User: How does this antibody Fv sit on its target, a SnoaL-like domain-containing protein?

Starting design: VH: EVQLVQSGAEVKKPGSSVKVSCKASGYTFTGVNMHWVRQAPGQGLEWIGEITPEDGETNYNQKFKDRATLTVDKSTSTAYMELSSLRSEDTAVYYCARPYVSASGILFLGIWGQGTLVTVSS VL: DIQMTQSPSSVSASVGDRVTITCKASQGNRKYLAWYQQKPGKSPKLLIYAAGNLGSGVPSRFSDSGSGTDFTLTISSLQPEDFATYFCQQIYGDTMTFGGGTKVEIK

Target: MTTEITAYDPTRLPAPVLSYLDARDENRYADARVLFAPAATVLDDGRTYQGTDEIGAWIERSSDEYEYTATRIGQRTDDESSITVQIRLDGNFPGGTVTLRYQFELEEDQITRLEIEV

Expert: Heavy CDR-H1 lies along the target's V98, T99 and V118, while CDR-H3 reaches D44, D45, E65 and F93. The light chain meets R47, E65, Y66 and P94. Structures and binding effects alike come from computational prediction, not measurement. Numbering is sequential along each chain, and residues not marked heavy or light are the target's.

User: What does heavy Y100T do?

Expert: The tyrosine rests against D45. Predicted affinity stays about the same, so the starting design stands. Threonine only grazes D45, suggesting that the ring adds little.

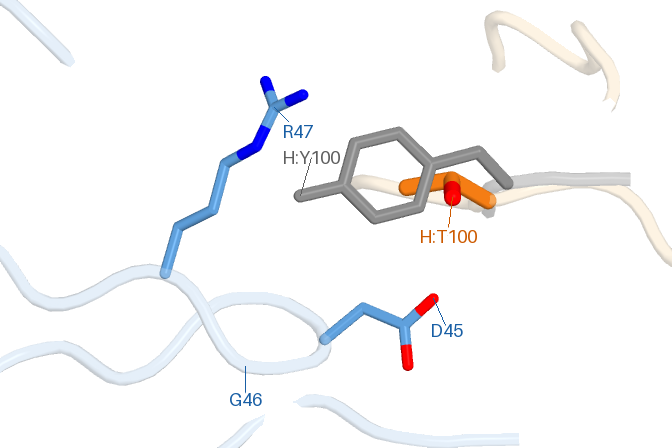
Heavy Y100T near D45, G46 and R47, with the old side chain gray, the new one orange and target residues blue. Only one of the repeated predictions is pictured each time, with dashes for its possible hydrogen bonds; the text follows the consensus of the predictions, so the two can differ.

User: And heavy V32E with light I91L?

Expert: The valine contacts V98 and V118, the isoleucine P94. Predicted affinity decreases sharply, and no reliable pose emerges. A charge against hydrophobic residues may be responsible, though neither substitution is isolated.

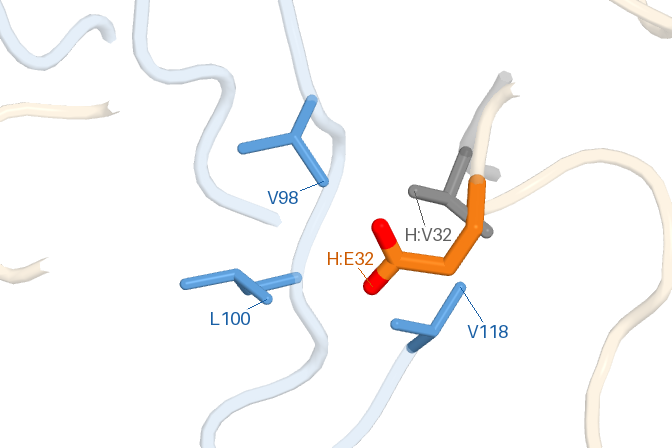
Heavy V32E, overlaid on the earlier pose, near V98, L100 and V118.

User: What about heavy Y27L with heavy G105F?

Expert: The tyrosine leans on V118, and the glycine skims Y66, L89 and F93. There is a large decrease in predicted affinity, with the binder's placement uncertain. Phenylalanine may not fit, or the tyrosine may be missed.

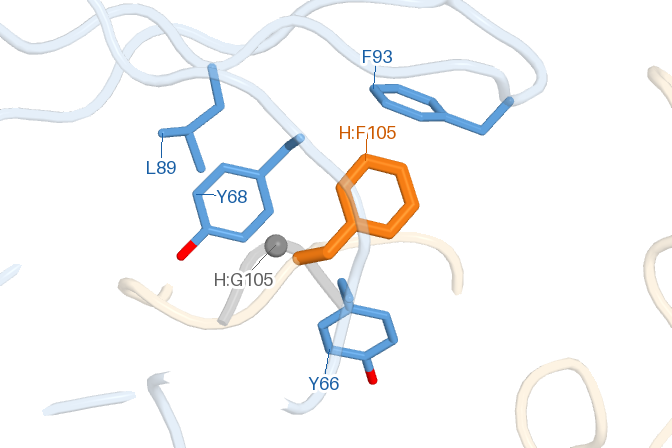
Heavy G105F beside Y66, Y68, L89 and F93.

User: Heavy G31Y with light D94G?

Expert: Heavy G31 pairs its backbone with that of T99; the aspartate brushes P94. Predicted affinity decreases. Tyrosine keeps the pairing and hydrogen-bonds to Q86, but heavy E50 loses its bond to G95. The added bulk may shift the binder, although the light substitution could also matter.

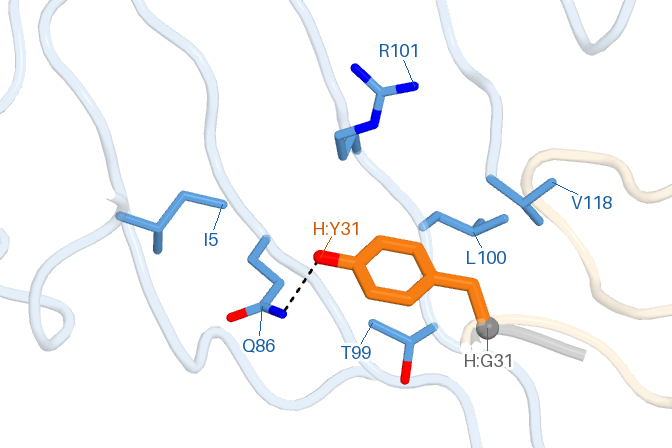
Heavy G31Y among Q86, T99, R101 and V118.

User: How does heavy V101F fare?

Expert: The valine nestles against V98, L100 and V118. Predicted affinity is essentially unchanged, and valine stays. Phenylalanine retains only V98 of these but adds a backbone hydrogen bond to D45, perhaps an even trade.

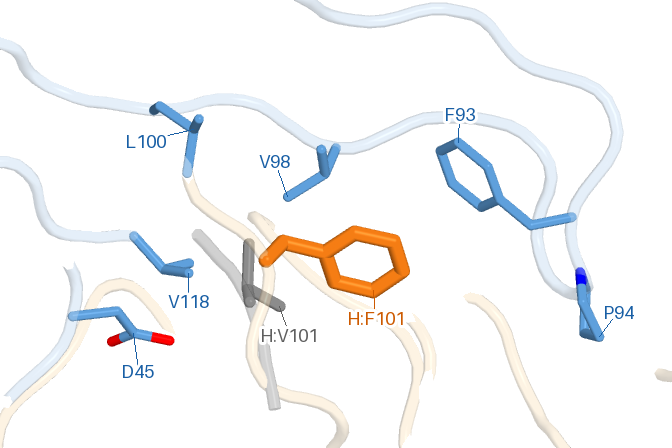
Heavy V101F with D45, V98, L100 and V118.

User: And light N53R?

Expert: The asparagine hardly reaches R61 and E65. Predicted affinity increases, making this the best design so far. Arginine lies against R61 and forms a salt bridge with E65, which probably outweighs the nearby positive charge.

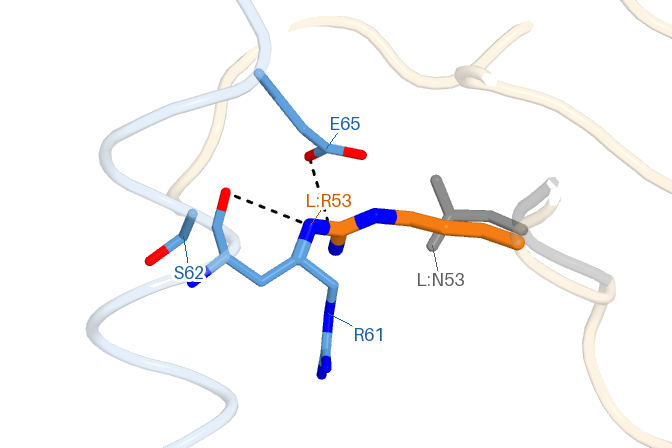
Light N53R beside R61, S62 and E65.

User: What does heavy F108E do on that background?

Expert: The phenylalanine has only faint contact with Y66. This variant decreases predicted affinity. Glutamate hydrogen-bonds to Y66, but contacts around E65 rearrange and heavy S104 loses its bond there, possibly costing more than is gained.

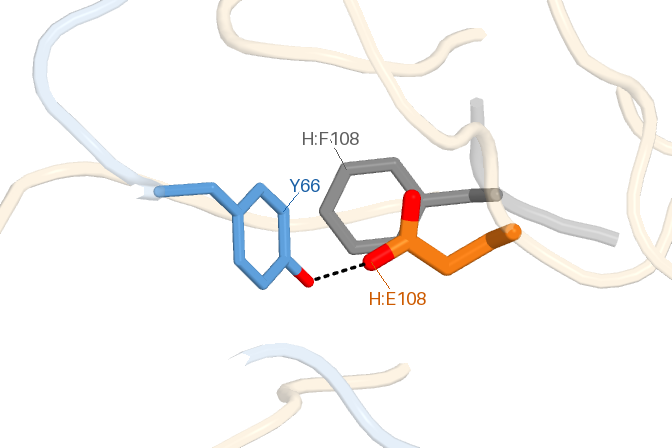
Heavy F108E next to Y66.

User: Heavy A103H?

Expert: The alanine touches W58, and its backbone bonds to D44. Predicted affinity decreases. Histidine keeps both contacts and adds hydrogen bonds to R24 and S62, yet heavy E50 lets go of P94 and G95. Accommodating the ring may disturb the fit elsewhere.

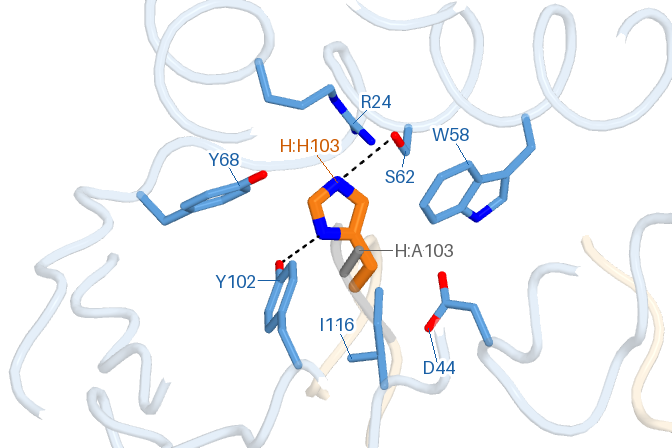
Heavy A103H among R24, D44, W58 and S62.

User: What about heavy I106T with light D94N?

Expert: The isoleucine now sits against F93, while the aspartate has no consistent partner. The pair increases predicted affinity, and both are carried forward. Threonine contacts V98, and asparagine skirts N92, F93 and P94. The smaller threonine may fit better, but this variant cannot apportion credit.

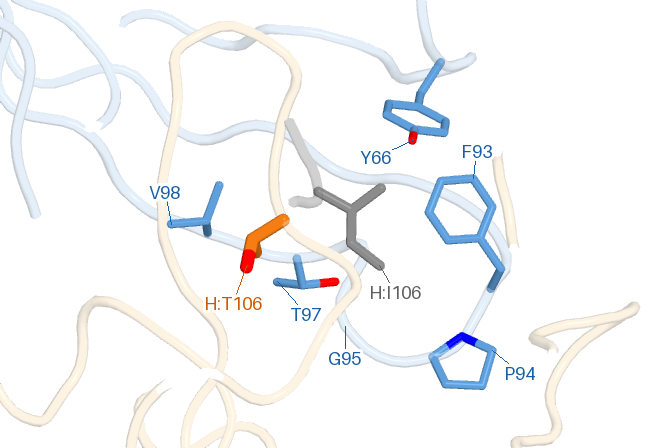
Heavy I106T near F93, P94, G95 and V98.

User: Heavy T28D with light R53G?

Expert: The threonine grazes R101 and V118; the arginine bridges to D45 and leans on R47. Predicted affinity decreases. Aspartate contacts V118, but glycine cannot form the salt bridge, plausibly the main loss.

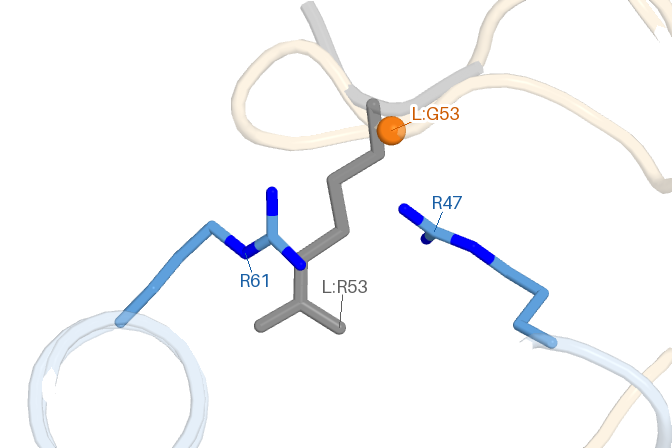
Light R53G near R47 and R61, with the old binder overlaid on the new pose.

User: And heavy H35L with heavy T52D?

Expert: The histidine brushes P94, and the threonine makes no lasting contact. An increase in predicted affinity makes this the best design so far. Leucine only skims G95, whereas aspartate forms a salt bridge with R88, the likelier contributor, though it is not tested alone.

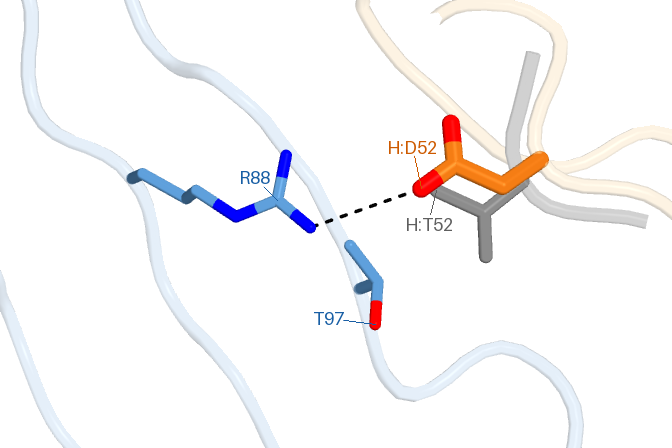
Heavy T52D beside R88 and T97.

User: Heavy A103M with light I91K?

Expert: The alanine's backbone bonds to D44, and the isoleucine here touches F93. Predicted affinity decreases steeply, leaving no dependable pose. Methionine may crowd its site, or lysine may bring charge onto a nonpolar surface.

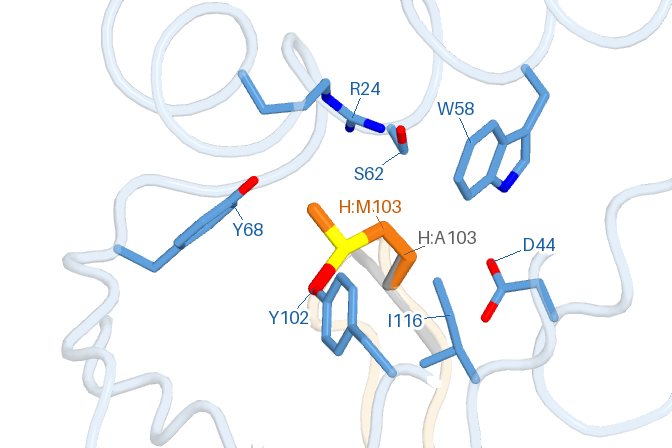
Heavy A103M among D44, W58, S62 and Y68.

User: What happens with the reversion heavy T106I?

Expert: The threonine hydrogen-bonds to the G95 backbone and contacts V98. Predicted affinity decreases. Isoleucine makes neither contact, merely grazing Y66, and light R53 loses its bridge to D45. The hydroxyl seems to suit this target loop.

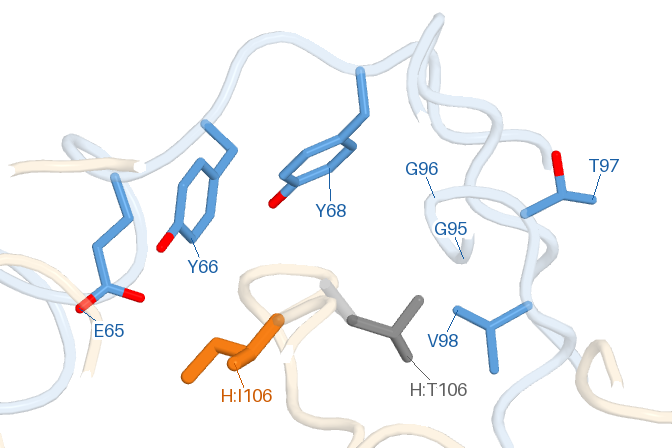
Heavy T106I near Y66, G95 and V98.

User: Heavy G31A with heavy Y100R?

Expert: The glycine pairs with the T99 backbone, and the tyrosine rests on D45. Predicted affinity increases, so both substitutions are kept. Alanine preserves the pairing and adds contact with T99 and V118. Arginine forms a salt bridge with D45 and bonds to its backbone. Snug packing and complementary charge may both contribute.

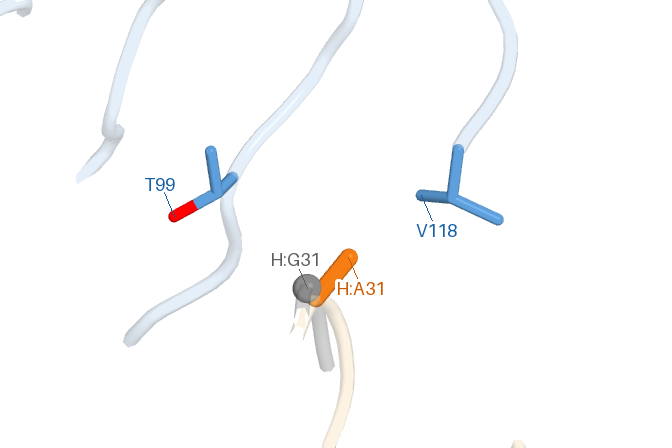
Heavy G31A beside T99 and V118.

User: How does heavy T106I behave in this setting?

Expert: The threonine now bonds to the P94 backbone, still touching V98. Again, predicted affinity decreases. Isoleucine scarcely reaches G95 and G96, and heavy F108 loses contact with P94. This supports a role for the hydroxyl in holding the loop.

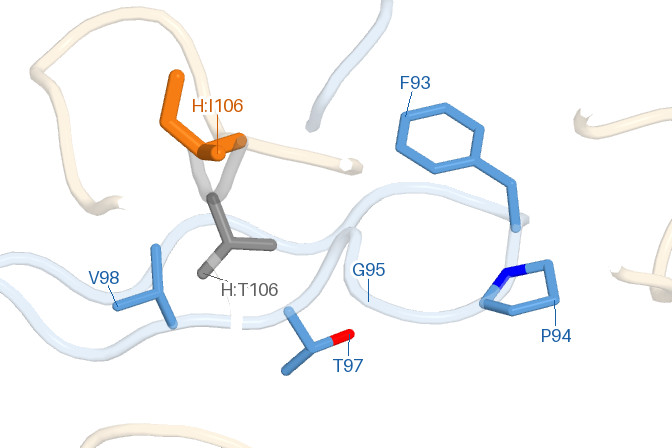
Heavy T106I near P94, G95 and V98.

User: And heavy T106P with light R53N?

Expert: The threonine holds P94 and V98, while the arginine bridges to D45 and E65. Together the substitutions decrease predicted affinity. Proline lies along G95 through V98 without the hydrogen bond, and asparagine forms neither salt bridge. Either loss could explain it.

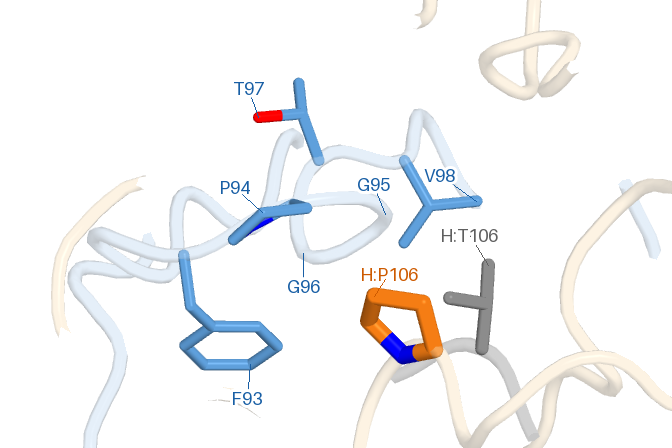
Heavy T106P alongside P94, G95, G96, T97 and V98.

User: Heavy T28I with light R53G?

Expert: The threonine lightly touches R101 and V118; the arginine pairs with D45 and E65. Predicted affinity decreases. Isoleucine settles against R101 and V118, but glycine has no stable contact, so the extra packing apparently cannot replace the salt bridges.

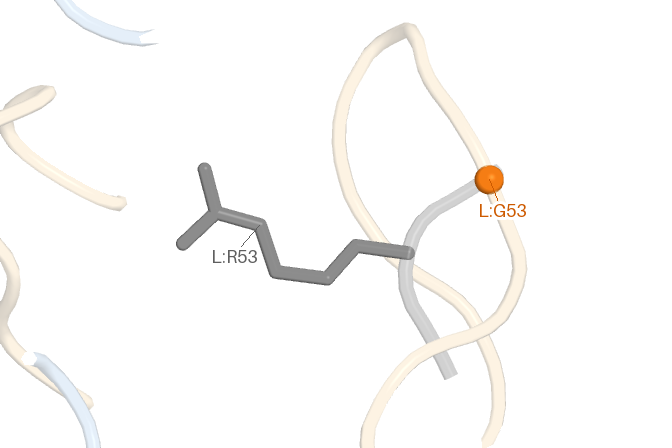
Light R53G, with the old binder overlaid on the new pose and no target residue close enough to draw.

User: Which design is best overall?

Expert: It carries heavy G31A, H35L, T52D, Y100R and I106T, plus light N53R and D94N. Its predicted affinity is far above the start's, and its interface is confidently modelled.

Final design: VH: EVQLVQSGAEVKKPGSSVKVSCKASGYTFTAVNMLWVRQAPGQGLEWIGEIDPEDGETNYNQKFKDRATLTVDKSTSTAYMELSSLRSEDTAVYYCARPRVSASGTLFLGIWGQGTLVTVSS VL: DIQMTQSPSSVSASVGDRVTITCKASQGNRKYLAWYQQKPGKSPKLLIYAAGRLGSGVPSRFSDSGSGTDFTLTISSLQPEDFATYFCQQIYGNTMTFGGGTKVEIK

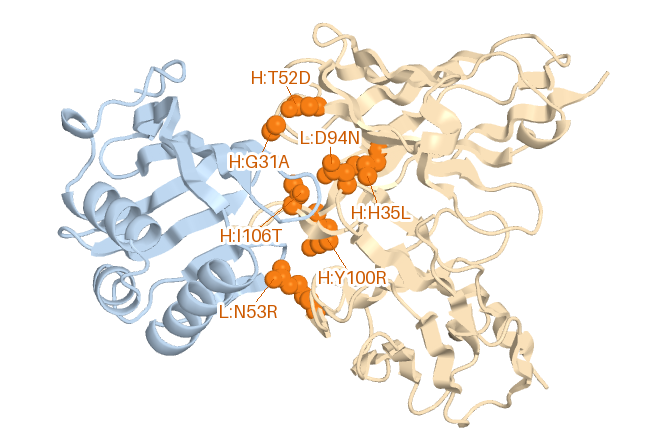
The final complex, with the target pale blue, the binder pale orange and side chains that differ from the start as orange spheres.

User: What does this target want from a binder?

Expert: The predictions favor arginine at light 53, facing D45 and E65, and threonine at heavy 106, bonding to the backbone around P94. Each has support from single substitutions. Paired substitutions also favor arginine at heavy 100, alanine at heavy 31 and aspartate at heavy 52, though the R88 bridge is not among the final design's main contacts.

Hydrophobic side chains carry much of the remaining interface: heavy Y27, V32 and V101 cover the target's V98, L100 and V118, while heavy F108 and light I91 meet P94. Small residues, heavy A103 and S104, bond to the target's D44 and E65, and light K31 and Y32 hold the target's Y66.

The predictions disfavor bulk at heavy 103 and glutamate at heavy 108. On paired evidence only, they also argue against large rings at heavy 31 or 105 and charge at heavy 32 or light 91. Extra local contacts can accompany lower predicted affinity when others are lost elsewhere.